The target is an acetyltransferase (GNAT) domain-containing protein from Gammaproteobacteria, or possibly one domain of it: MILLEKLPTPYEYNRLRKSVGWHCIDNERAETALNSSLFSVCAIGEERLAGLGRVTGDGAVYFYVQDIIVLPEFQGSGTGRKIMERVMGYLDESAPAGSGAFIGLMTAPGTSGFYHGYGFRPLPDDSSFMCLWRNGH

The starting design is a helical minibinder of 83 residues: EDDPKEILRGLLQLVEELIEDGNPGLVVIAMQILHDFVMARNNEDGLERASERLKNFSDDPDPKIRRLVAEVRRFLSREEKKQ

Structure prediction before any mutation:
């Protein structure tokens, strides 16, 4: 498994979305969405896209972590953790502790524990929305 | 009748739709509204900030933004009645 900081193609993106039961996005809209990324990391396994993680937002105050996806056949192999570590590395550089940045994400059911380990907390309680404040001192 | 948690779930679904649109301006607006909404649950000043921000978007040309604003305003209406 090799991680590369790059955008997937719209075809690759939609293949990942479909693999986890998400609706496909038409290619023009997918291209627009992907090109809005502040950060994107692809996990390459067996010479194909096996996973993705993206960050969008304004690059200063509001950040959104999205499209943390791993193909089912690569789930349980630590790929999601490696992707998320790259995402958090970007956020540590661009939205460091003390910056005042507000970082958010939406969870699928049963996945909040994974993000809790990176400091995200649901707000409000039992919400699929989780956030992390990089508060000022 | 209407559960604040159900309104919040409806709001979060609308925000997810806006983010999937891929327009970076919509993502930032959605995050701003979510931030203000989250603060509103725990801070009276947060409720005022959310209300002020929503006024700025009530006439937004994007119907998805207008729908999001209307759903949040319905939620805030109920919180005011509880006080």
């Amino acid at each position: 498994m090799i991680l590369l900081e790059k955008l997937p193609t719209p075809y690759e993106y939609n293949r990942l979305r479909k693999s986890v039961g998400w609706h496909c996005i038409d290619n023009e809209r997918a291209e627009t969405a992907l090109n809005s990324s502040l950060f994107s990391v692809c996990a390459i396994g067996e010479e194909r896209l096996a996973g993705l993680g993206r960050v969008t937002g304004d690059g200063a105050v509001y950040f959104y972590v999205q499209d943390i996806i791993v193909l089912p056949e690569f789930q349980g192999s630590g790929t999601g953790r490696k992707i998320m570590e790259r995402v958090m590395g970007y956020l540590d550089e661009s939205a460091p502790a003390g910056s005042g940045a507000f970082i958010g994400l939406m969870t699928a059911p049963g996945t909040s524990g994974f993000y809790h380990g990176y400091g995200f907390r649901p707000l409000p309680d039992d919400s699929s929305f989780m956030c992390l404040w990089r508060n000022g001192h | 009748e209407d559960d604040p948690k159900e309104i919040l779930r409806g709001l979060l679904q609308l925000v997810e739709e806006l983010i999937e649109d891929g327009n970076p301006g919509l993502v930032v607006i959605a995050m701003q509204i979510l931030h203000d909404f989250v603060m509103a649950r725990n801070n009276e000043d947060g409720l005022e900030r959310a209300s002020e921000r929503l006024k700025n978007f009530s006439d937004d040309p994007d119907p998805k933004i207008r729908r999001l604003v209307a759903e949040v305003r319905r939620f805030l209406s109920r919180e005011e009645k509880k006080q």

The site centres on target strands that expose Y62, Y64, F102, M106, F129 and W133. Charged residues border this largely aromatic surface, with R17 and R29 on helices and D125 and D126 on a loop. The binder lays helix 2 across the strands, while helix 1 adds nonpolar contacts and salt bridges. Every verdict on binding comes from a predicted interface: structures and outcomes alike are computed, not measured. Each variant is built on the best design so far, the incumbent, and compared with it.

With E20M+G22I+M31I, computed binding goes down. In the starting design, binder M31 lies among target Y62, Y64, F102 and F129, E20 pairs with target R17, and G22 grazes target A33. The variant cannot be placed reliably. A branched isoleucine may fit the aromatic cluster less well than flexible methionine, but the lost charge or bulkier loop could also be responsible.

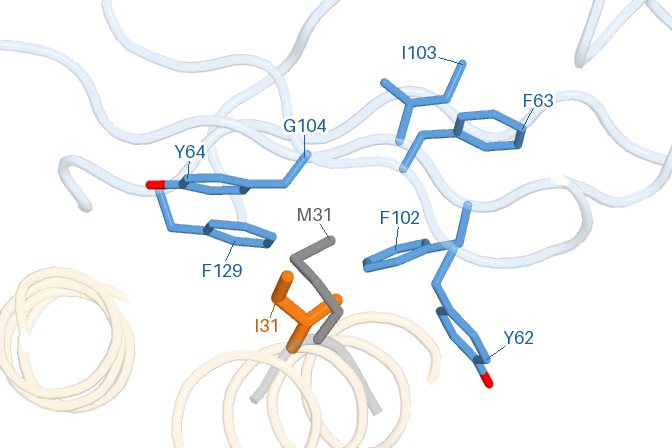
M31I laid onto the earlier pose near target Y62, Y64, F102 and F129, with the old side chain gray, the new one orange and target residues blue. Throughout, dashed lines are the polar contacts of just the one model drawn; only those that persist from model to model count as bonds in the text.

I19D+V28I also lowers computed binding, and the starting design remains the incumbent. Binder I19 rests on target Y64, and V28 on target G57 and D58. The variant yields no dependable pose. Burying a carboxylate against a ring is probably costly, and the larger residue at 28 may crowd the target's backbone.

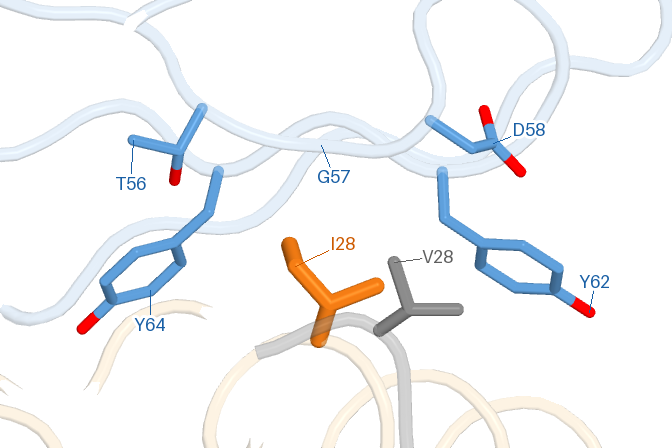
V28I beside target T56, G57 and D58.

G22N+H35S raises computed binding and becomes the incumbent. Binder N22 now sits against target A33, which glycine only skimmed. At binder position 35, serine keeps histidine's contact with target F102 and exchanges target Y62 for W133. Binder E16 also comes to touch target M106. A smaller residue at 35 may let helix 2 settle better, although the two mutations are not tested apart.

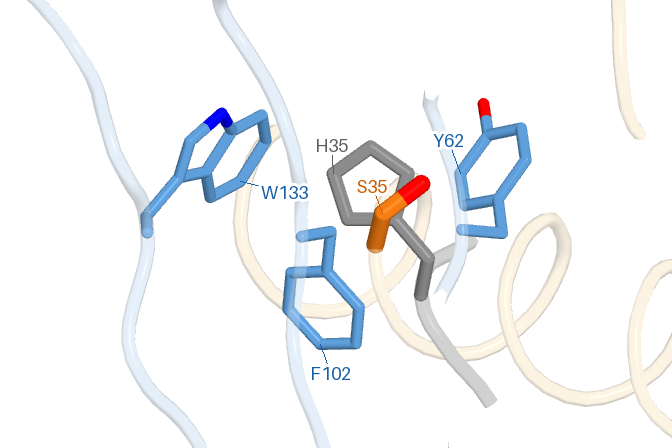
H35S among target Y62, F102 and W133.

Computed binding goes up with E16R+V27I+Q32I, and all three mutations are carried forward. Binder R16 retains the contact with target M106 and adds a hydrogen bond to target S128. I27 presses against target T56 and Y64, which valine scarcely reached, and I32 takes glutamine's place on target Y62. Binder N22 gains hydrogen bonds to target R54 and Q66. Fuller nonpolar packing and the new polar contacts plausibly share the credit.

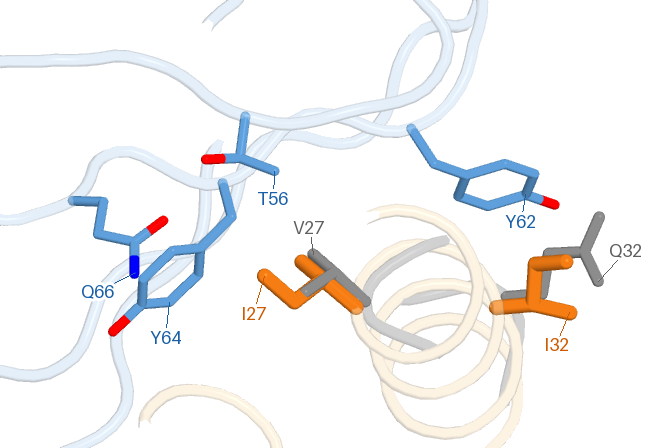
V27I and Q32I with target T56, Y62, Y64 and Q66.

R16Q+I32M sends computed binding down and is dropped. Glutamine still touches target M106 but lacks arginine's hydrogen bond to target S128, while methionine stays on target Y62. Binder D21 gains a salt bridge to target R29, evidently too little to compensate. The missing hydrogen bond or the more mobile side chain at 32 may explain the decline.

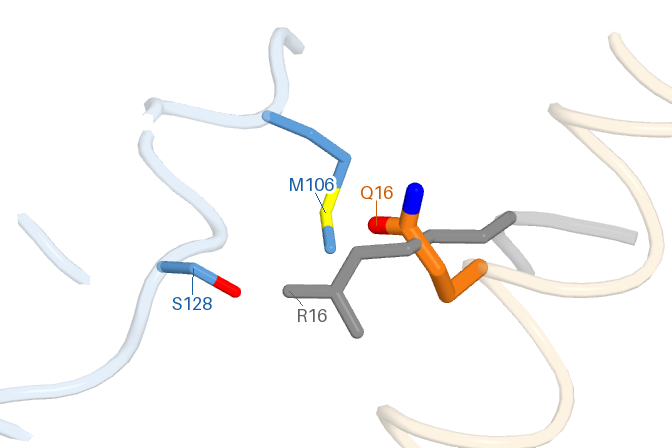
R16Q next to target M106 and S128.

With F37W+R41A, computed binding falls sharply. In the incumbent, binder R41 lies along target P124 and forms a salt bridge with target D125, whereas F37 only brushes target L123. Neither replacement holds a contact, and binder S35 loses target W133, though D21 again pairs with target R29. Releasing the acidic loop is a likely cost, but tryptophan could also disturb the binder's own packing.

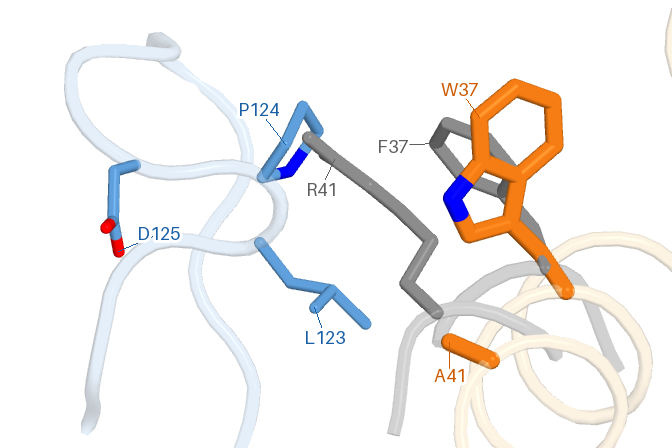
R41A and F37W near target L123, P124 and D125.

V28F+L34V+F37M takes computed binding far down. The incumbent fits V28 against target G57 and L34 against target F102 and F129, with F37 at the margin. No trustworthy pose emerges for the variant. Phenylalanine may be too large so near the target's backbone, and valine too short to reach both rings.

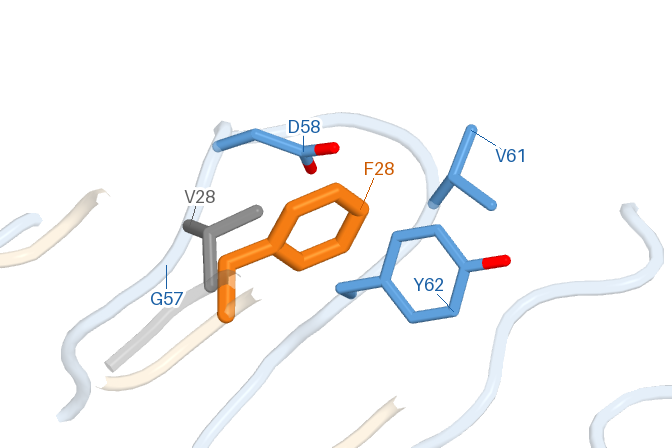
V28F superimposed on the earlier pose beside target G57, D58 and Y62.

For I19V+I32M, computed binding goes down. Binder position 19 still meets target Y64 and position 32 still meets target Y62, so the contacts do not explain the result. I32M has now appeared in two variants with lower computed binding, though never alone.

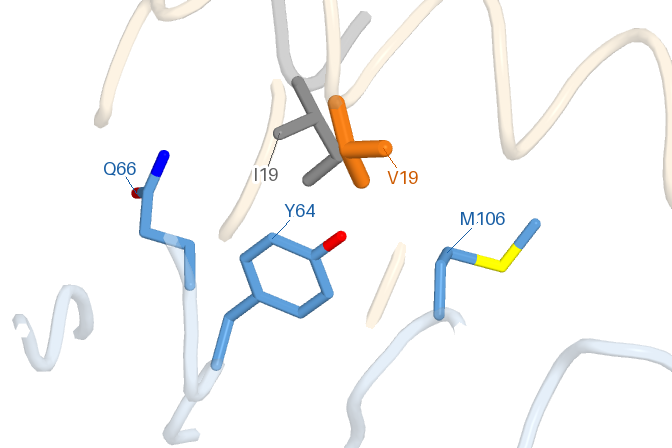
I19V with target Y64, Q66 and M106.

E20Q+R41K lowers computed binding. Binder E20's salt bridge to target R17 gives way to a glancing contact with target M106, and lysine keeps none of R41's hold on target P124 and D125. The interface also shifts: binder V15 and R16 gain target F129 and R16 pairs with target D126, while M31 loses target F129 and S35 loses target W133. Positive charge alone seems insufficient to preserve the contacts at 41, perhaps because lysine lacks arginine's reach and flat guanidinium group.

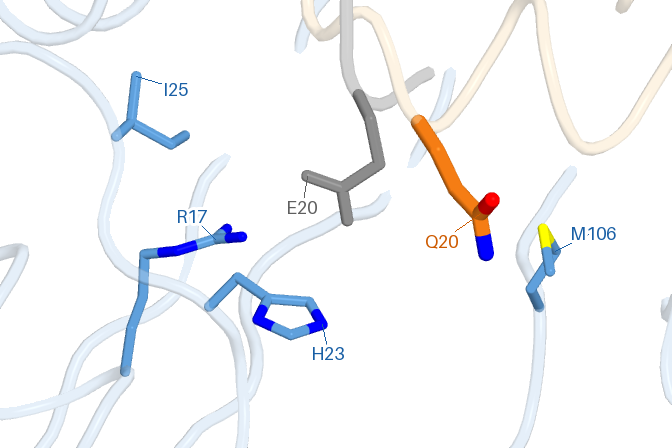
E20Q near target R17, I25 and M106.

Computed binding drops steeply with L34A+E79M. Binder L34 spans target F102 and F129, but alanine reaches only F129. Binder position 79 has no lasting target contact before or after. A gap left at 34 is therefore the likelier cause, although an indirect effect of E79M cannot be excluded.

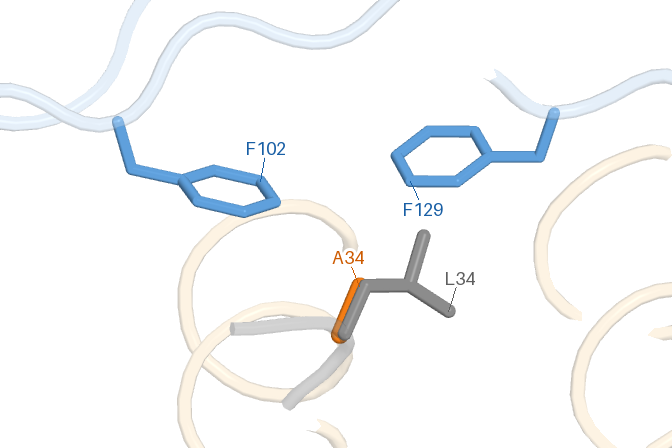
L34A facing target F102 and F129.

L12K+D21N brings a large fall in computed binding. In the incumbent, L12 rests on target S127 and D21 has a backbone hydrogen bond with target R29. The variant's placement is uncertain. Lysine may put a charge where a nonpolar group fits better, even with an acidic loop nearby, and asparagine removes a charge complementary to target R29.

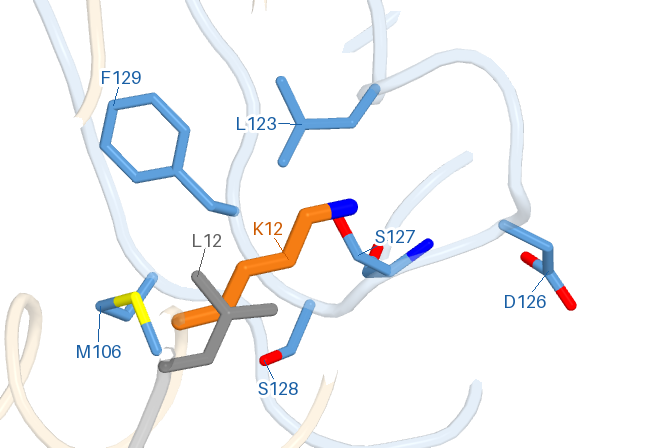
L12K overlaid on the earlier pose near target L123, D126, S127 and F129.

With R16K+L34F+V38R, computed binding goes far down. The incumbent's R16 engages target M106 and S128, L34 meets target F102 and F129, and V38 shares F102. Without a reliable pose, the new contacts are unknown. A bulkier residue at 34 and a charged one at 38 could each spoil the fit against the rings.

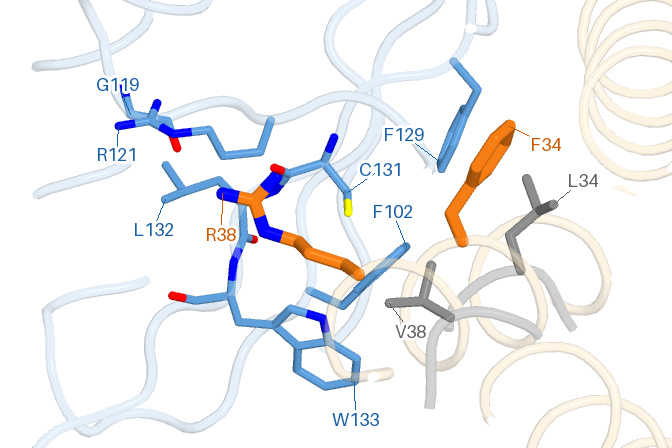
V38R and L34F laid onto the earlier pose with target F102, F129 and W133.

L8Q+R16L+E20I cuts computed binding heavily. Before mutation, binder L8 lightly touches target L123 and D125, R16 hydrogen-bonds to target S128, and E20 pairs with target R17. The variant finds no convincing pose. Nonpolar side chains at 16 and 20 cannot make those polar interactions, suggesting that added hydrophobicity is a poor trade along this edge.

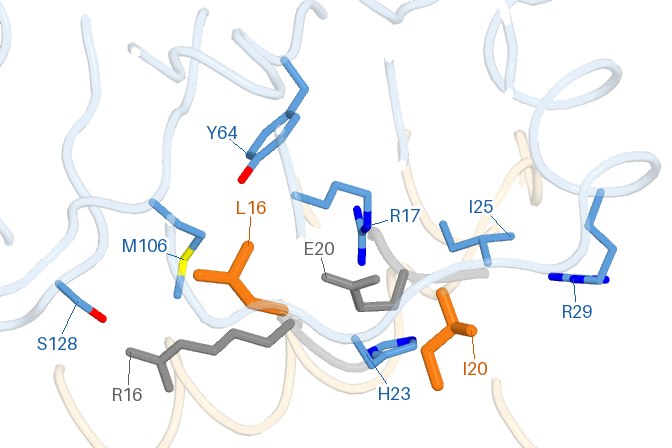
R16L and E20I superimposed on the earlier pose near target R17, M106 and S128.

Computed binding goes sharply down with L12V+S35F. Binder V12 keeps leucine's contact with target S127 and adds target M106, and F35 touches target F102 and W133 as serine did. Binder V15 and I19 gain target M106 and M31 gains target I103, but L34 and V38 both lose target F102. The large ring may prop helix 2 away from the surface, so that new contacts come at the expense of more useful ones.

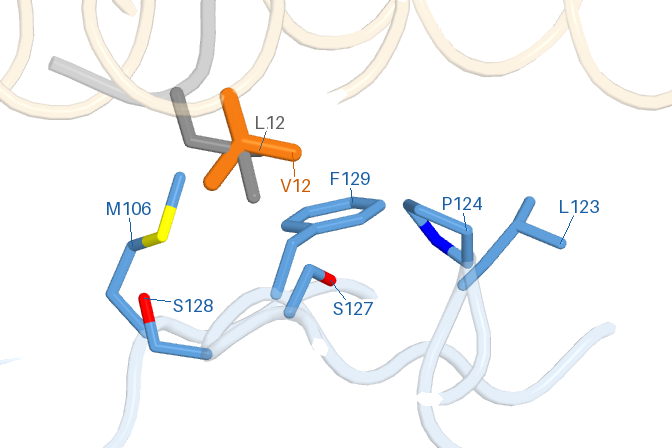
L12V among target M106, L123, S127 and F129.

L12T+F37Q also drives computed binding far down, leaving the incumbent unchanged. Binder L12 lay on target S127 and F37 at the fringe of target L123; their replacements cannot be located with confidence. Both mutations make a nonpolar position polar, which could weaken the interface or the binder's own helical bundle.

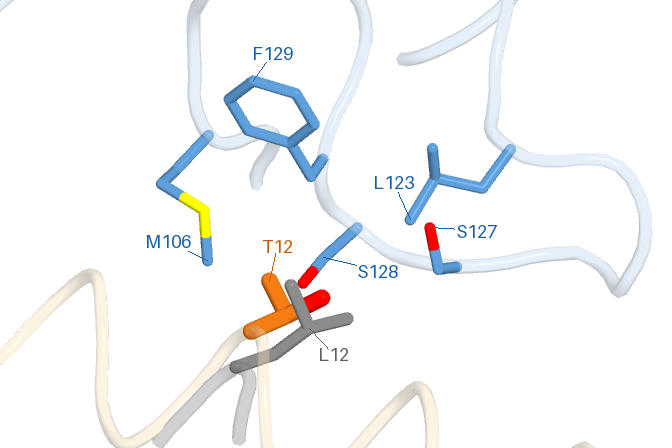
L12T overlaid on the earlier pose beside target L123, S127 and F129.

With P24T+L47R, computed binding goes up, and the variant becomes the incumbent. Binder P24 simply rested against target S36, whereas threonine hydrogen-bonds to it. Position 47, on binder helix 3, has no persistent target contact in either form. Giving the target's serine a polar partner is the more direct explanation, though L47R may contribute indirectly.

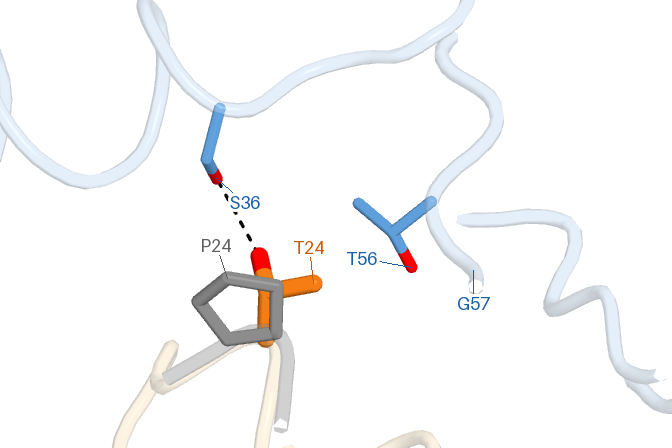
P24T with target S36, T56 and G57.

E20Q+L34A sends computed binding steeply down. In the new incumbent, E20 no longer holds a target contact, while L34 still spans target F102 and F129. The variant has no dependable pose, but the result agrees with the earlier L34A variant and points to lost leucine packing.

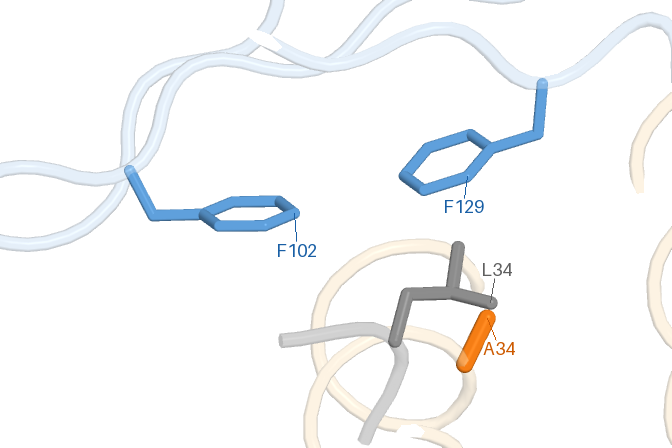
L34A beside target F102 and F129.

For E20Q+L34A+N42K, computed binding again falls far below the incumbent's. Binder N42, like E20, has no regular partner on the target, and the complex cannot be modelled with confidence. Lysine at 42 brings no rescue, and the loss of L34 from target F102 and F129 remains the simplest reading.

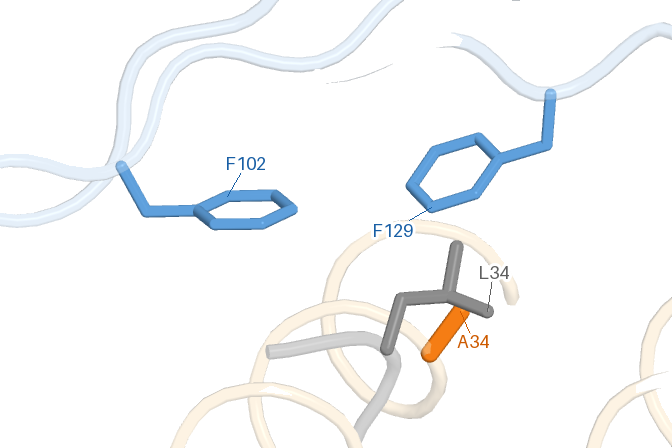
L34A with the rings of target F102 and F129.

The best design overall carries E16R+G22N+P24T+V27I+Q32I+H35S+L47R: EDDPKEILRGLLQLVRELIEDNNTGLIVIAMIILSDFVMARNNEDGRERASERLKNFSDDPDPKIRRLVAEVRRFLSREEKKQ

Its computed binding is far above that of the starting design, and its interface is predicted with confidence.

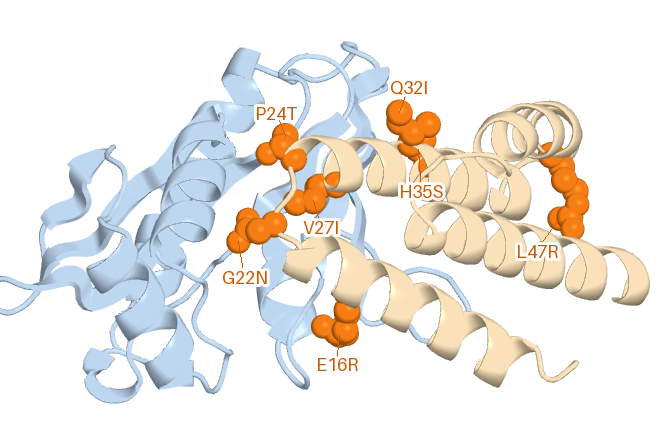
The final complex, with the target pale blue, the binder pale orange and side chains that differ from the start as orange spheres.

The predictions favor a binder that covers the target's aromatic strands with medium-sized nonpolar side chains. On helix 2, M31 lies among target Y62, Y64, F102 and F129, I27 and I32 meet target Y64 and Y62 respectively, and V38 meets target F102 and W133. Leucine at 34 has the most consistent support, since every variant replacing it loses much computed binding, albeit always alongside other mutations. Helix 1 extends this surface with L12, V15 and I19 on target L123, M106 and Y64. Small residues are favored where space appears limited: valine at 28 over target G57, and serine at 35 by target F102 and W133.

Around that core, the predictions favor matched polar partners. In the final model, binder N22 hydrogen-bonds to target Y13, R54 and Q66, and T24 to target S36. Binder R16 lies on target M106 and hydrogen-bonds to the backbone of target T107, while R41 holds target P124 and D125. Because the mutations come in groups, the cautions are inferences: the predictions disfavor shrinking or enlarging binder L34, large rings at 28 or 35, charged or polar residues at 12, 19, 37 or 38, and replacing the arginines at 16 and 41, even with lysine.